Fitting a minibinder to a DUF1934 protein

A histidine sits in a loop of this target, offering a ring to pack against and nitrogens to hydrogen bond with. The target is a DUF1934 domain-containing protein from Alicyclobacillaceae, and the sequence used here may be just one domain of it. The binder is a helical miniprotein of 69 residues. Every structure and every effect on binding below comes from computation, with nothing measured at the bench.

Target sequence: MCATVTDAKRVPLRWERREFTDSGTVQHNVDCVEAATWTVKQGRHYLRYEEAEGGTFTTLCLDRQELTLVRHGEVTWNCAFRPGHETASTMHAHGLVFGVRVQTKSFEAEFNQEGGRLALSYRLWLNADSEEVQQEVLVIVMFGNFVNQST

Starting binder: MTKSEFLNELFDLILEKIKDDFPEDIVPAIKRHLKSLSIEKKIEAIERYLEYNDDEEAKYLLEKYKSIQ

Predicted structure:
Amino acid sequence: MCATVTDAKRVPLRWERREFTDSGTVQHNVDCVEAATWTVKQGRHYLRYEEAEGGTFTTLCLDRQELTLVRHGEVTWNCAFRPGHETASTMHAHGLVFGVRVQTKSFEAEFNQEGGRLALSYRLWLNADSEEVQQEVLVIVMFGNFVNQST
Amino acid sequence: MTKSEFLNELFDLILEKIKDDFPEDIVPAIKRHLKSLSIEKKIEAIERYLEYNDDEEAKYLLEKYKSIQ
């Protein structure tokens, strides 16, 4: 039996998000991180970085079947994205509490020695007593060599 | 200005103070969620905010809101 532990690397990371609302409006956001810490343990990829404003740290843990997002700081949110499943989480910010439900619709991941790419789509609800807020979201996460593209 | 409008303005004030701590793309959903809350839930949310934040302006405005007949 062989166990493989990969040393951490510092890699660029790009988080691209497109969302659709009830009105059909598309919002497009791109977040770039110059250096995220990338570690591979037992086939799972860990990416850790600090948000640009500081004080908030994000850890992504992903493989071919799941993405877990752990955010700590002024906003604390732990969320899992599992294809074909609905997951529940809670987001805390400044004393405010939001219930979040996510239904992951598609999940495609590709990895190599120099980086990776994850494309996922999901539906998101914020828990409300009297309001059903629903977003359709497409996310593309790229790190390492996948980030440097000319299209 | 109605009492409900006063409360909504107070919520908007709080959101403007903290919005940069959220991912920019989720802020619109948060705003819609907060605007949909019942009056009782809005007050509860502001009170929780004040438990975690030393915000004298928001504290004063909530007390002023509560004093409206």
């Amino acid at each position: 039996m062989c166990a493989t532990v990969t040393d951490a690397k510092r890699v660029p990371l790009r988080w691209e998000r497109r969302e659709f609302t009830d009105s059909g409006t598309v919002q497009h956001n791109v977040d770039c991180v110059e250096a995220a810490t990338w570690t591979v343990k037992q086939g799972r990829h860990y990416l850790r970085y600090e948000e640009a404003e500081g004080g908030t740290f994000t850890t992504l843990c992903l493989d071919r079947q799941e993405l877990t997002l752990v955010r700590h700081g002024e906003v604390t949110w732990n969320c899992a994205f599992r294809p074909g499943h609905e997951t529940a989480s809670t987001m805390h910010a400044h004393g405010l509490v939001f219930g979040v439900r996510v239904q992951t619709k598609s999940f495609e991941a590709e990895f190599n020695q120099e980086g990776g790419r994850l494309a996922l789509s999901y539906r998101l609800w914020l828990n409300a007593d009297s309001e059903e807020v629903q977003q359709e979201v497409l996310v593309i996460v790229m790190f390492g060599n996948f980030v440097n593209q000319s299209t | 200005m109605t009492k409900s409008e006063f409360l909504n303005e107070l919520f908007d004030l709080i959101l403007e103070k903290i919005k940069d701590d959220f991912p920019e793309d989720i802020v619109p959903a948060i705003k819609r969620h907060l605007k949909s809350l019942s009056i009782e839930k809005k007050i509860e949310a502001i009170e929780r905010y004040l438990e975690y934040n030393d915000d004298e302006e928001a504290k004063y405005l909530l007390e002023k809101y509560k004093s409206i007949q």

That histidine is His94. In the starting model, the binder surrounds it with Ile18 and Asp21 from helix 1, Tyr49 and Tyr52 from helix 3, and Asn53 just beyond. Nearby, the target's strands present a nonpolar patch that includes Val75, Met91, Ala93, Phe98 and Leu126, which meets the binder's Phe22 and helix 2. Each trial mutates the binder and is compared with the baseline, the best design so far.

What does I18L do in helix 1? Prediction: the variant ranks worse. Ile18 packs against the target's His94, and with leucine there the binder has no reliable modelled pose. The two side chains are equally large and similarly greasy, so the position of the branch may matter here. Isoleucine stays.

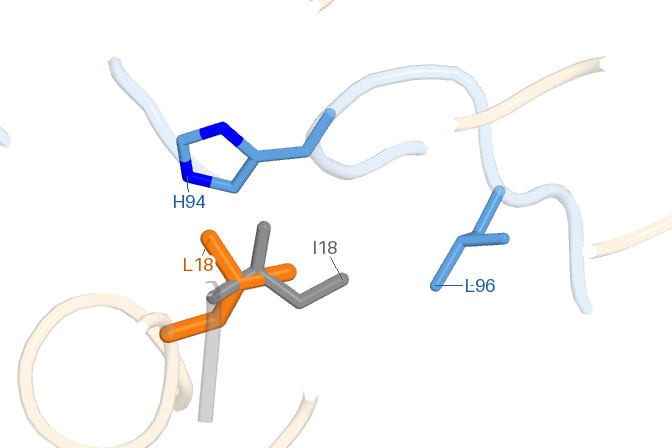
I18L beside the target's His94 and Leu96; in the close-ups, the old side chain is gray, the new one orange and target residues blue. Here and below, any dashes link polar atoms that lie close in one sampled model; the text follows the consensus of the predictions, so the two can differ.

What about P23S, in the loop before helix 2? Prediction: affinity is higher. Pro23 only grazes the target's Arg71, whereas serine hydrogen bonds to the target's Glu19 and Gln135. A small hydroxyl seems to suit this polar edge, enough to outweigh the loss of binder Asp25's salt bridge to Arg17 and Ile26's packing on Met91. P23S enters the baseline.

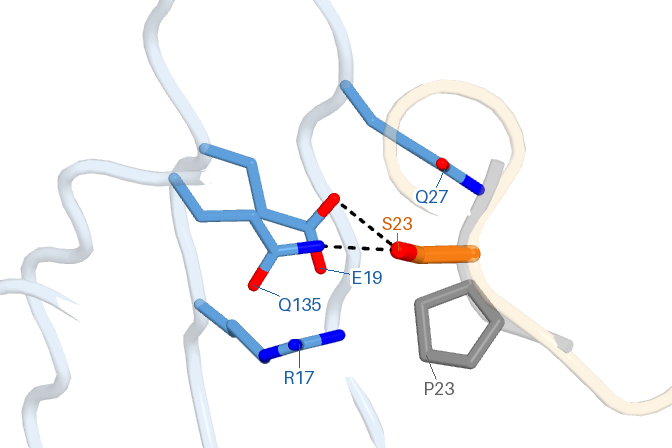
P23S with the target's Arg17, Glu19, Gln27 and Gln135, the old binder overlaid on the new pose.

How does R32H fare in helix 2? Prediction: the ranking is about the same. Arg32 hardly reaches the target's Glu132 and Gln134. Histidine rests on Val133 instead, and binder Ile26 regains its contact with Met91, but neither brings a clear benefit. The baseline keeps arginine.

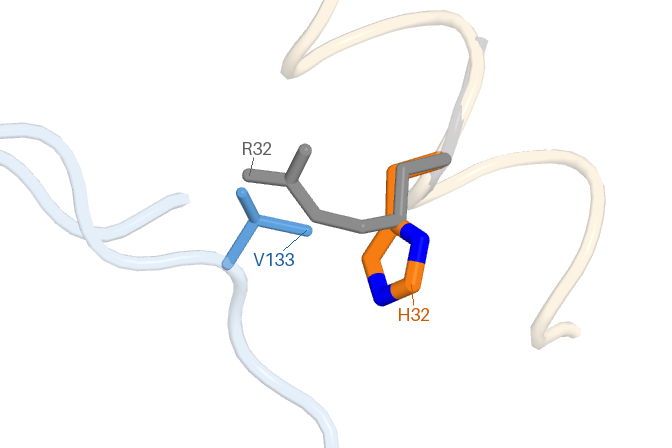
R32H next to the target's Val133, the old binder overlaid on the new pose.

What happens with N53Y, just after helix 3? Prediction: affinity is lower. Asn53 hydrogen bonds to both the backbone and the side chain of the target's His94, while the tyrosine variant finds no convincing pose. A compact amide can donate and accept hydrogen bonds at close range, which a long aromatic side chain probably cannot reproduce. Asparagine is kept.

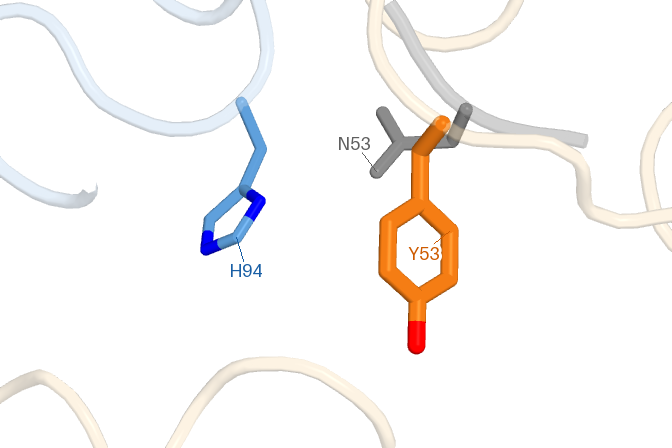
N53Y beside the target's His94.

Does R32K change anything? Prediction: there is no real change in affinity. Lysine turns arginine's glancing contact into a salt bridge with the target's Glu132, and the target's Phe98 trades binder Phe22 for Leu34. Salt bridges exposed to water often gain little, which may apply here. With arginine, histidine and lysine ranking alike, position 32 looks tolerant, and it is left alone.

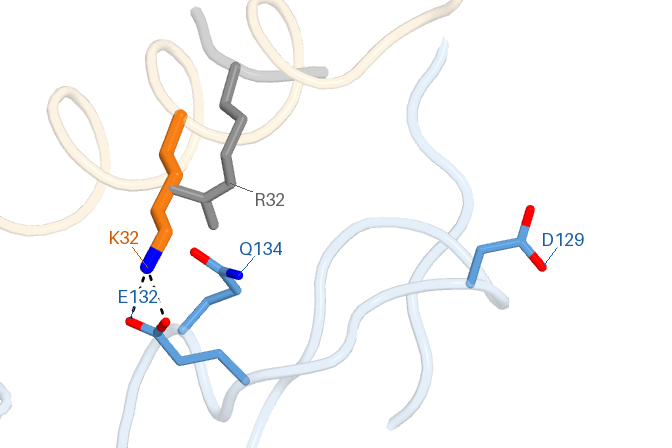
R32K with the target's Asp129, Glu132 and Gln134.

What follows from F22E, in the loop after helix 1? Prediction: it ranks far worse. Phe22 lies on the target's Val75, Met91, Ala93 and Phe98, and the glutamate variant cannot be placed with confidence. Glutamate would remove the ring's packing and press a charge against a nonpolar surface, a likely reason for the drop. Phenylalanine remains.

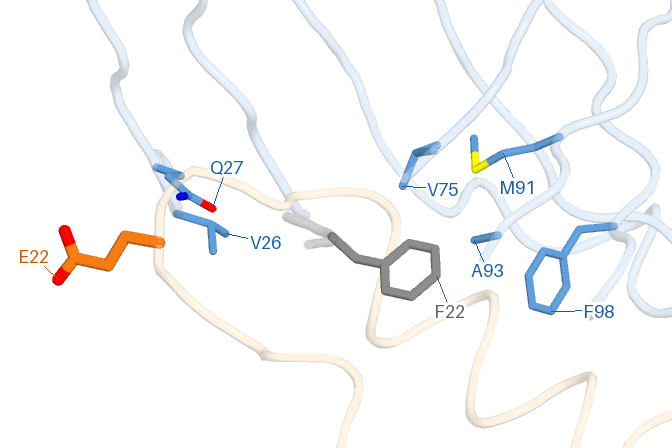
F22E overlaid on the earlier pose, with the target's Val26, Gln27, Val75, Met91, Ala93 and Phe98.

Where does Y52K in helix 3 land? Prediction: it ranks better. Lysine packs against the target's His94 and Gly95 just as tyrosine does, so a chain of methylene groups can evidently stand in for the ring. Elsewhere, binder Ser23 gains a hydrogen bond to Arg71 and Phe22 loses touch with Phe98. These contacts don't clearly explain the gain. Y52K joins P23S in the baseline.

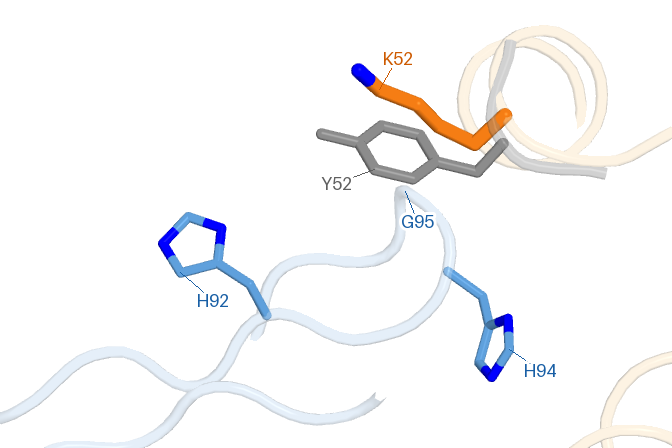
Y52K with the target's His92, His94 and Gly95.

What comes of I18T+I30L+R48Y, one mutation in each helix? Prediction: affinity is lower. Thr18 keeps isoleucine's contact with the target's His94 and adds Glu74. Leu30 extends beyond Phe98 to Val75, Met91, Ala93 and Leu126, and Tyr48 lies against His94 and Gly95, which arginine only brushes in this baseline. But the pose shifts: binder Asp21 loses its hydrogen bond to His94, and Phe22 leaves Met91 and Ala93. The new packing may come at the expense of better contacts, though no one mutation can be blamed. None is kept.

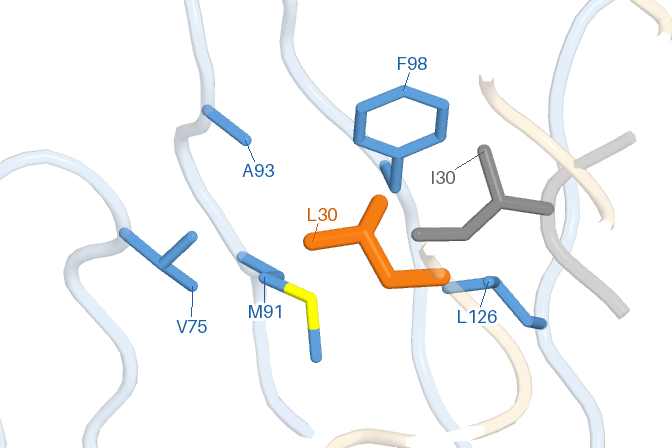
I30L with the target's Val75, Met91, Ala93, Phe98 and Leu126.

What is the effect of I26V in helix 2? Prediction: affinity is far lower. In the current baseline, Ile26 packs against the target's Met91, Leu124 and Leu126. Valine, one carbon shorter, gives these up and merely skims Arg17 and Gln135, while binder Ser23 loses its bond to Arg71. This position appears to need enough length to reach the nonpolar patch. The baseline stands.

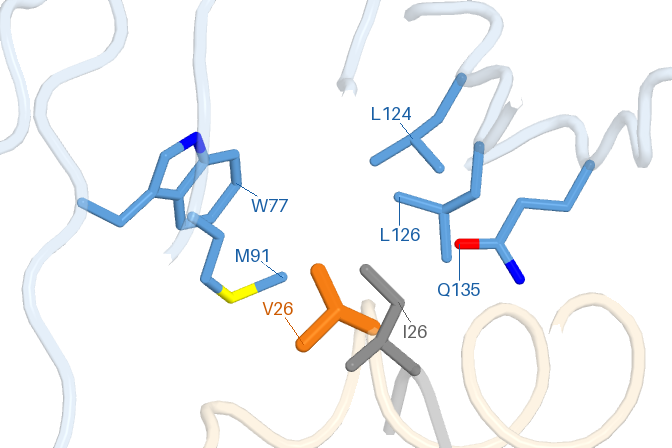
I26V with the target's Trp77, Met91, Leu124, Leu126 and Gln135.

How does the binder take S23A+E24L+D25Y, at the start of helix 2? Prediction: the combination ranks far worse. Ala23 touches the target's Trp15 but lacks serine's hydrogen bonds, which in this baseline go to Glu51 and Arg71. Leu24 swaps glutamate's salt bridge with Arg17 for a backbone hydrogen bond and packs on Trp77. Tyr25 keeps aspartate's contacts with the target's Asn29 and Gln135 and adds Arg17. The binder also moves, pulling Asp21 away from Glu74 and His94. Making this polar stretch greasier and bulkier may be the trouble, but the effects cannot be separated, and all three are dropped.

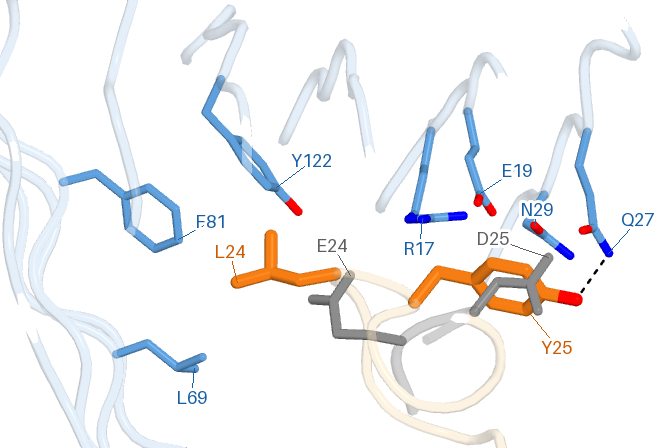
D25Y and E24L with the target's Arg17, Glu19, Gln27, Asn29, Leu69, Phe81 and Tyr122.

And F22Y? Prediction: affinity is much lower. Phe22 sits on the target's Val75, Met91 and Ala93, and adding just a hydroxyl leaves the binder without a dependable pose. Together with the glutamate result, this suggests a snug, nonpolar site that takes polar groups poorly. Phe22 stays.

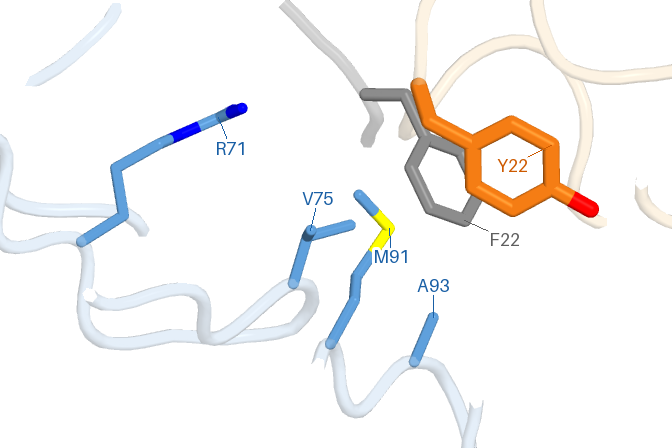
F22Y with the target's Arg71, Val75, Met91 and Ala93.

What do we get from L15M+D25G+I26M? Prediction: the trio ranks better. Position 15, in helix 1, has no consistent target contact before or after. Asp25 lies close to the target's Glu19, like charge against like, whereas glycine removes that charge and hydrogen bonds to Glu19 through its backbone. Met26 keeps isoleucine's contacts with Met91 and Leu126 and touches Gln135 in place of Leu124. Binder Ser23 also trades Arg71 for Glu19. Relief of repulsion is a plausible contributor, but no mutation is tested alone. All three enter the baseline.

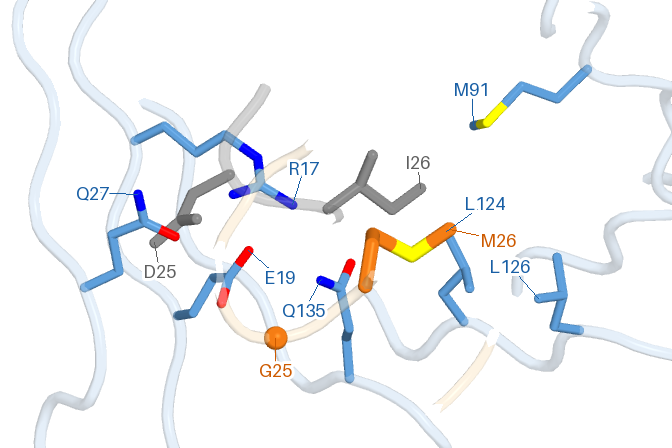
I26M and D25G with the target's Arg17, Glu19, Gln27, Met91, Leu124, Leu126 and Gln135.

How does E24H play out in helix 2? Prediction: the variant ranks worse. Glu24 now packs against the target's Gln27 and makes a backbone hydrogen bond to it, while histidine contacts the target's Asn29 instead. Binder Ser23 and Gly25 both lose their bonds to Glu19, and Met26 slips off Met91. Some packing appears further along the helix, but apparently too little to make up for disturbing its start. Glutamate is retained.

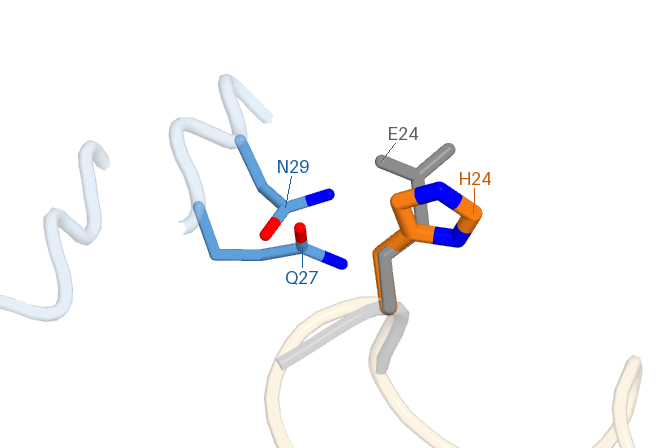
E24H with the target's Gln27 and Asn29, the old binder overlaid on the new pose.

What does D21S do at the end of helix 1? Prediction: affinity is essentially unchanged. Asp21 hydrogen bonds to the target's His94 but sits near the negatively charged Glu74. Serine removes that repulsion and hydrogen bonds to both, yet binder Asn53 loses its bond to the His94 side chain. The gain and the loss may cancel. Aspartate stays in the baseline.

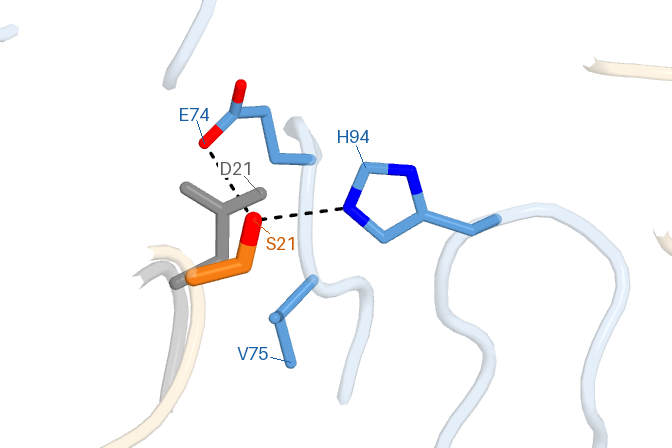
D21S with the target's Glu74, Val75 and His94.

What about A29L, in the middle of helix 2? Prediction: affinity goes up. In this baseline, Ala29 touches only the target's Gln134. Leucine keeps that contact and reaches Leu126, while binder Met26 picks up Leu124. The larger side chain seems to fill spare room at the edge of the nonpolar patch. A29L is carried forward.

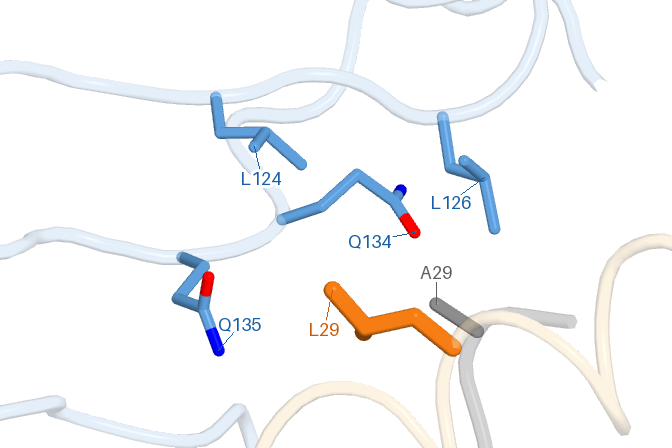
A29L with the target's Leu124, Leu126, Gln134 and Gln135.

How does D21M+L29V+R48M compare? Prediction: it ranks far worse. Met21 still touches the target's Glu74 but lacks aspartate's hydrogen bond to His94. Val29 keeps Leu126 and swaps Gln134 for Val133. Arg48 in this baseline packs against Gly95 and hydrogen bonds to its backbone, whereas methionine makes only faint contact with that loop. Binder Met26 loses Met91 as well. Stripping hydrogen bonds from the His94 loop is a reasonable suspect, though the shorter residue at 29 could also contribute. The baseline is unchanged.

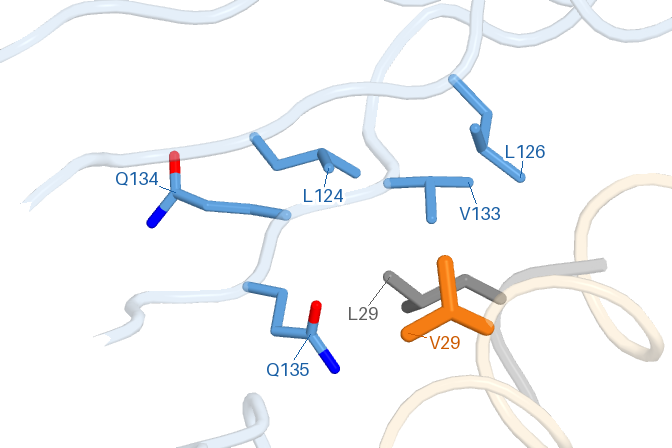
L29V with the target's Leu124, Leu126, Val133, Gln134 and Gln135.

The best design overall carries L15M+P23S+D25G+I26M+A29L+Y52K. It ranks far better than the start, and its interface is predicted with confidence.

Final binder: MTKSEFLNELFDLIMEKIKDDFSEGMVPLIKRHLKSLSIEKKIEAIERYLEKNDDEEAKYLLEKYKSIQ

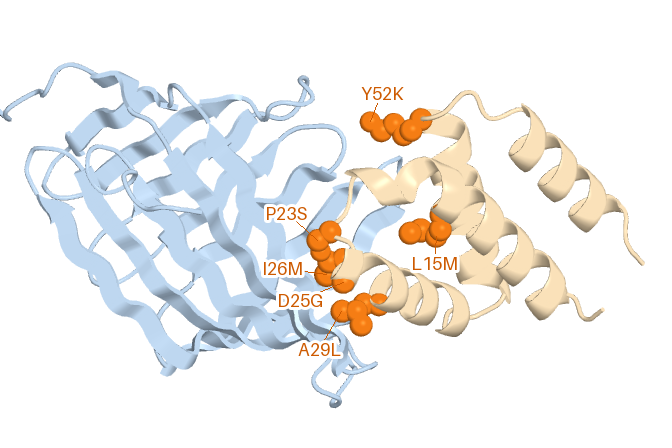
The final complex, with the target pale blue, the binder pale orange and side chains that differ from the start shown as orange spheres.

So what does this target want? On its nonpolar patch, the predictions favor phenylalanine at binder position 22, against Val75, Met91 and Ala93, and a hydrophobic side chain at 26 long enough to reach Met91, Leu124 and Leu126, such as isoleucine or methionine. Leucine at 29 extends this packing, and the binder's Ile30, His33 and Leu34 cover Phe98.

Around the target's His94 and Gly95, they favor isoleucine at 18, asparagine at 53 and lysine over tyrosine at 52, with Tyr49 and Arg48 completing the modelled contacts. Position 21 does equally well with aspartate or serine, both small hydrogen bonders. At the polar edge by the target's Glu19, Gln27 and Gln135, the preferred stretch is Ser23, Glu24 and Gly25, although glycine is only tested alongside other mutations. Position 32 is comparatively free.

The predictions argue against a charge or hydroxyl at 22, valine at 26, leucine at 18, histidine at 24 and tyrosine at 53. They also caution against adding nonpolar contacts at the cost of hydrogen bonds to the His94 loop.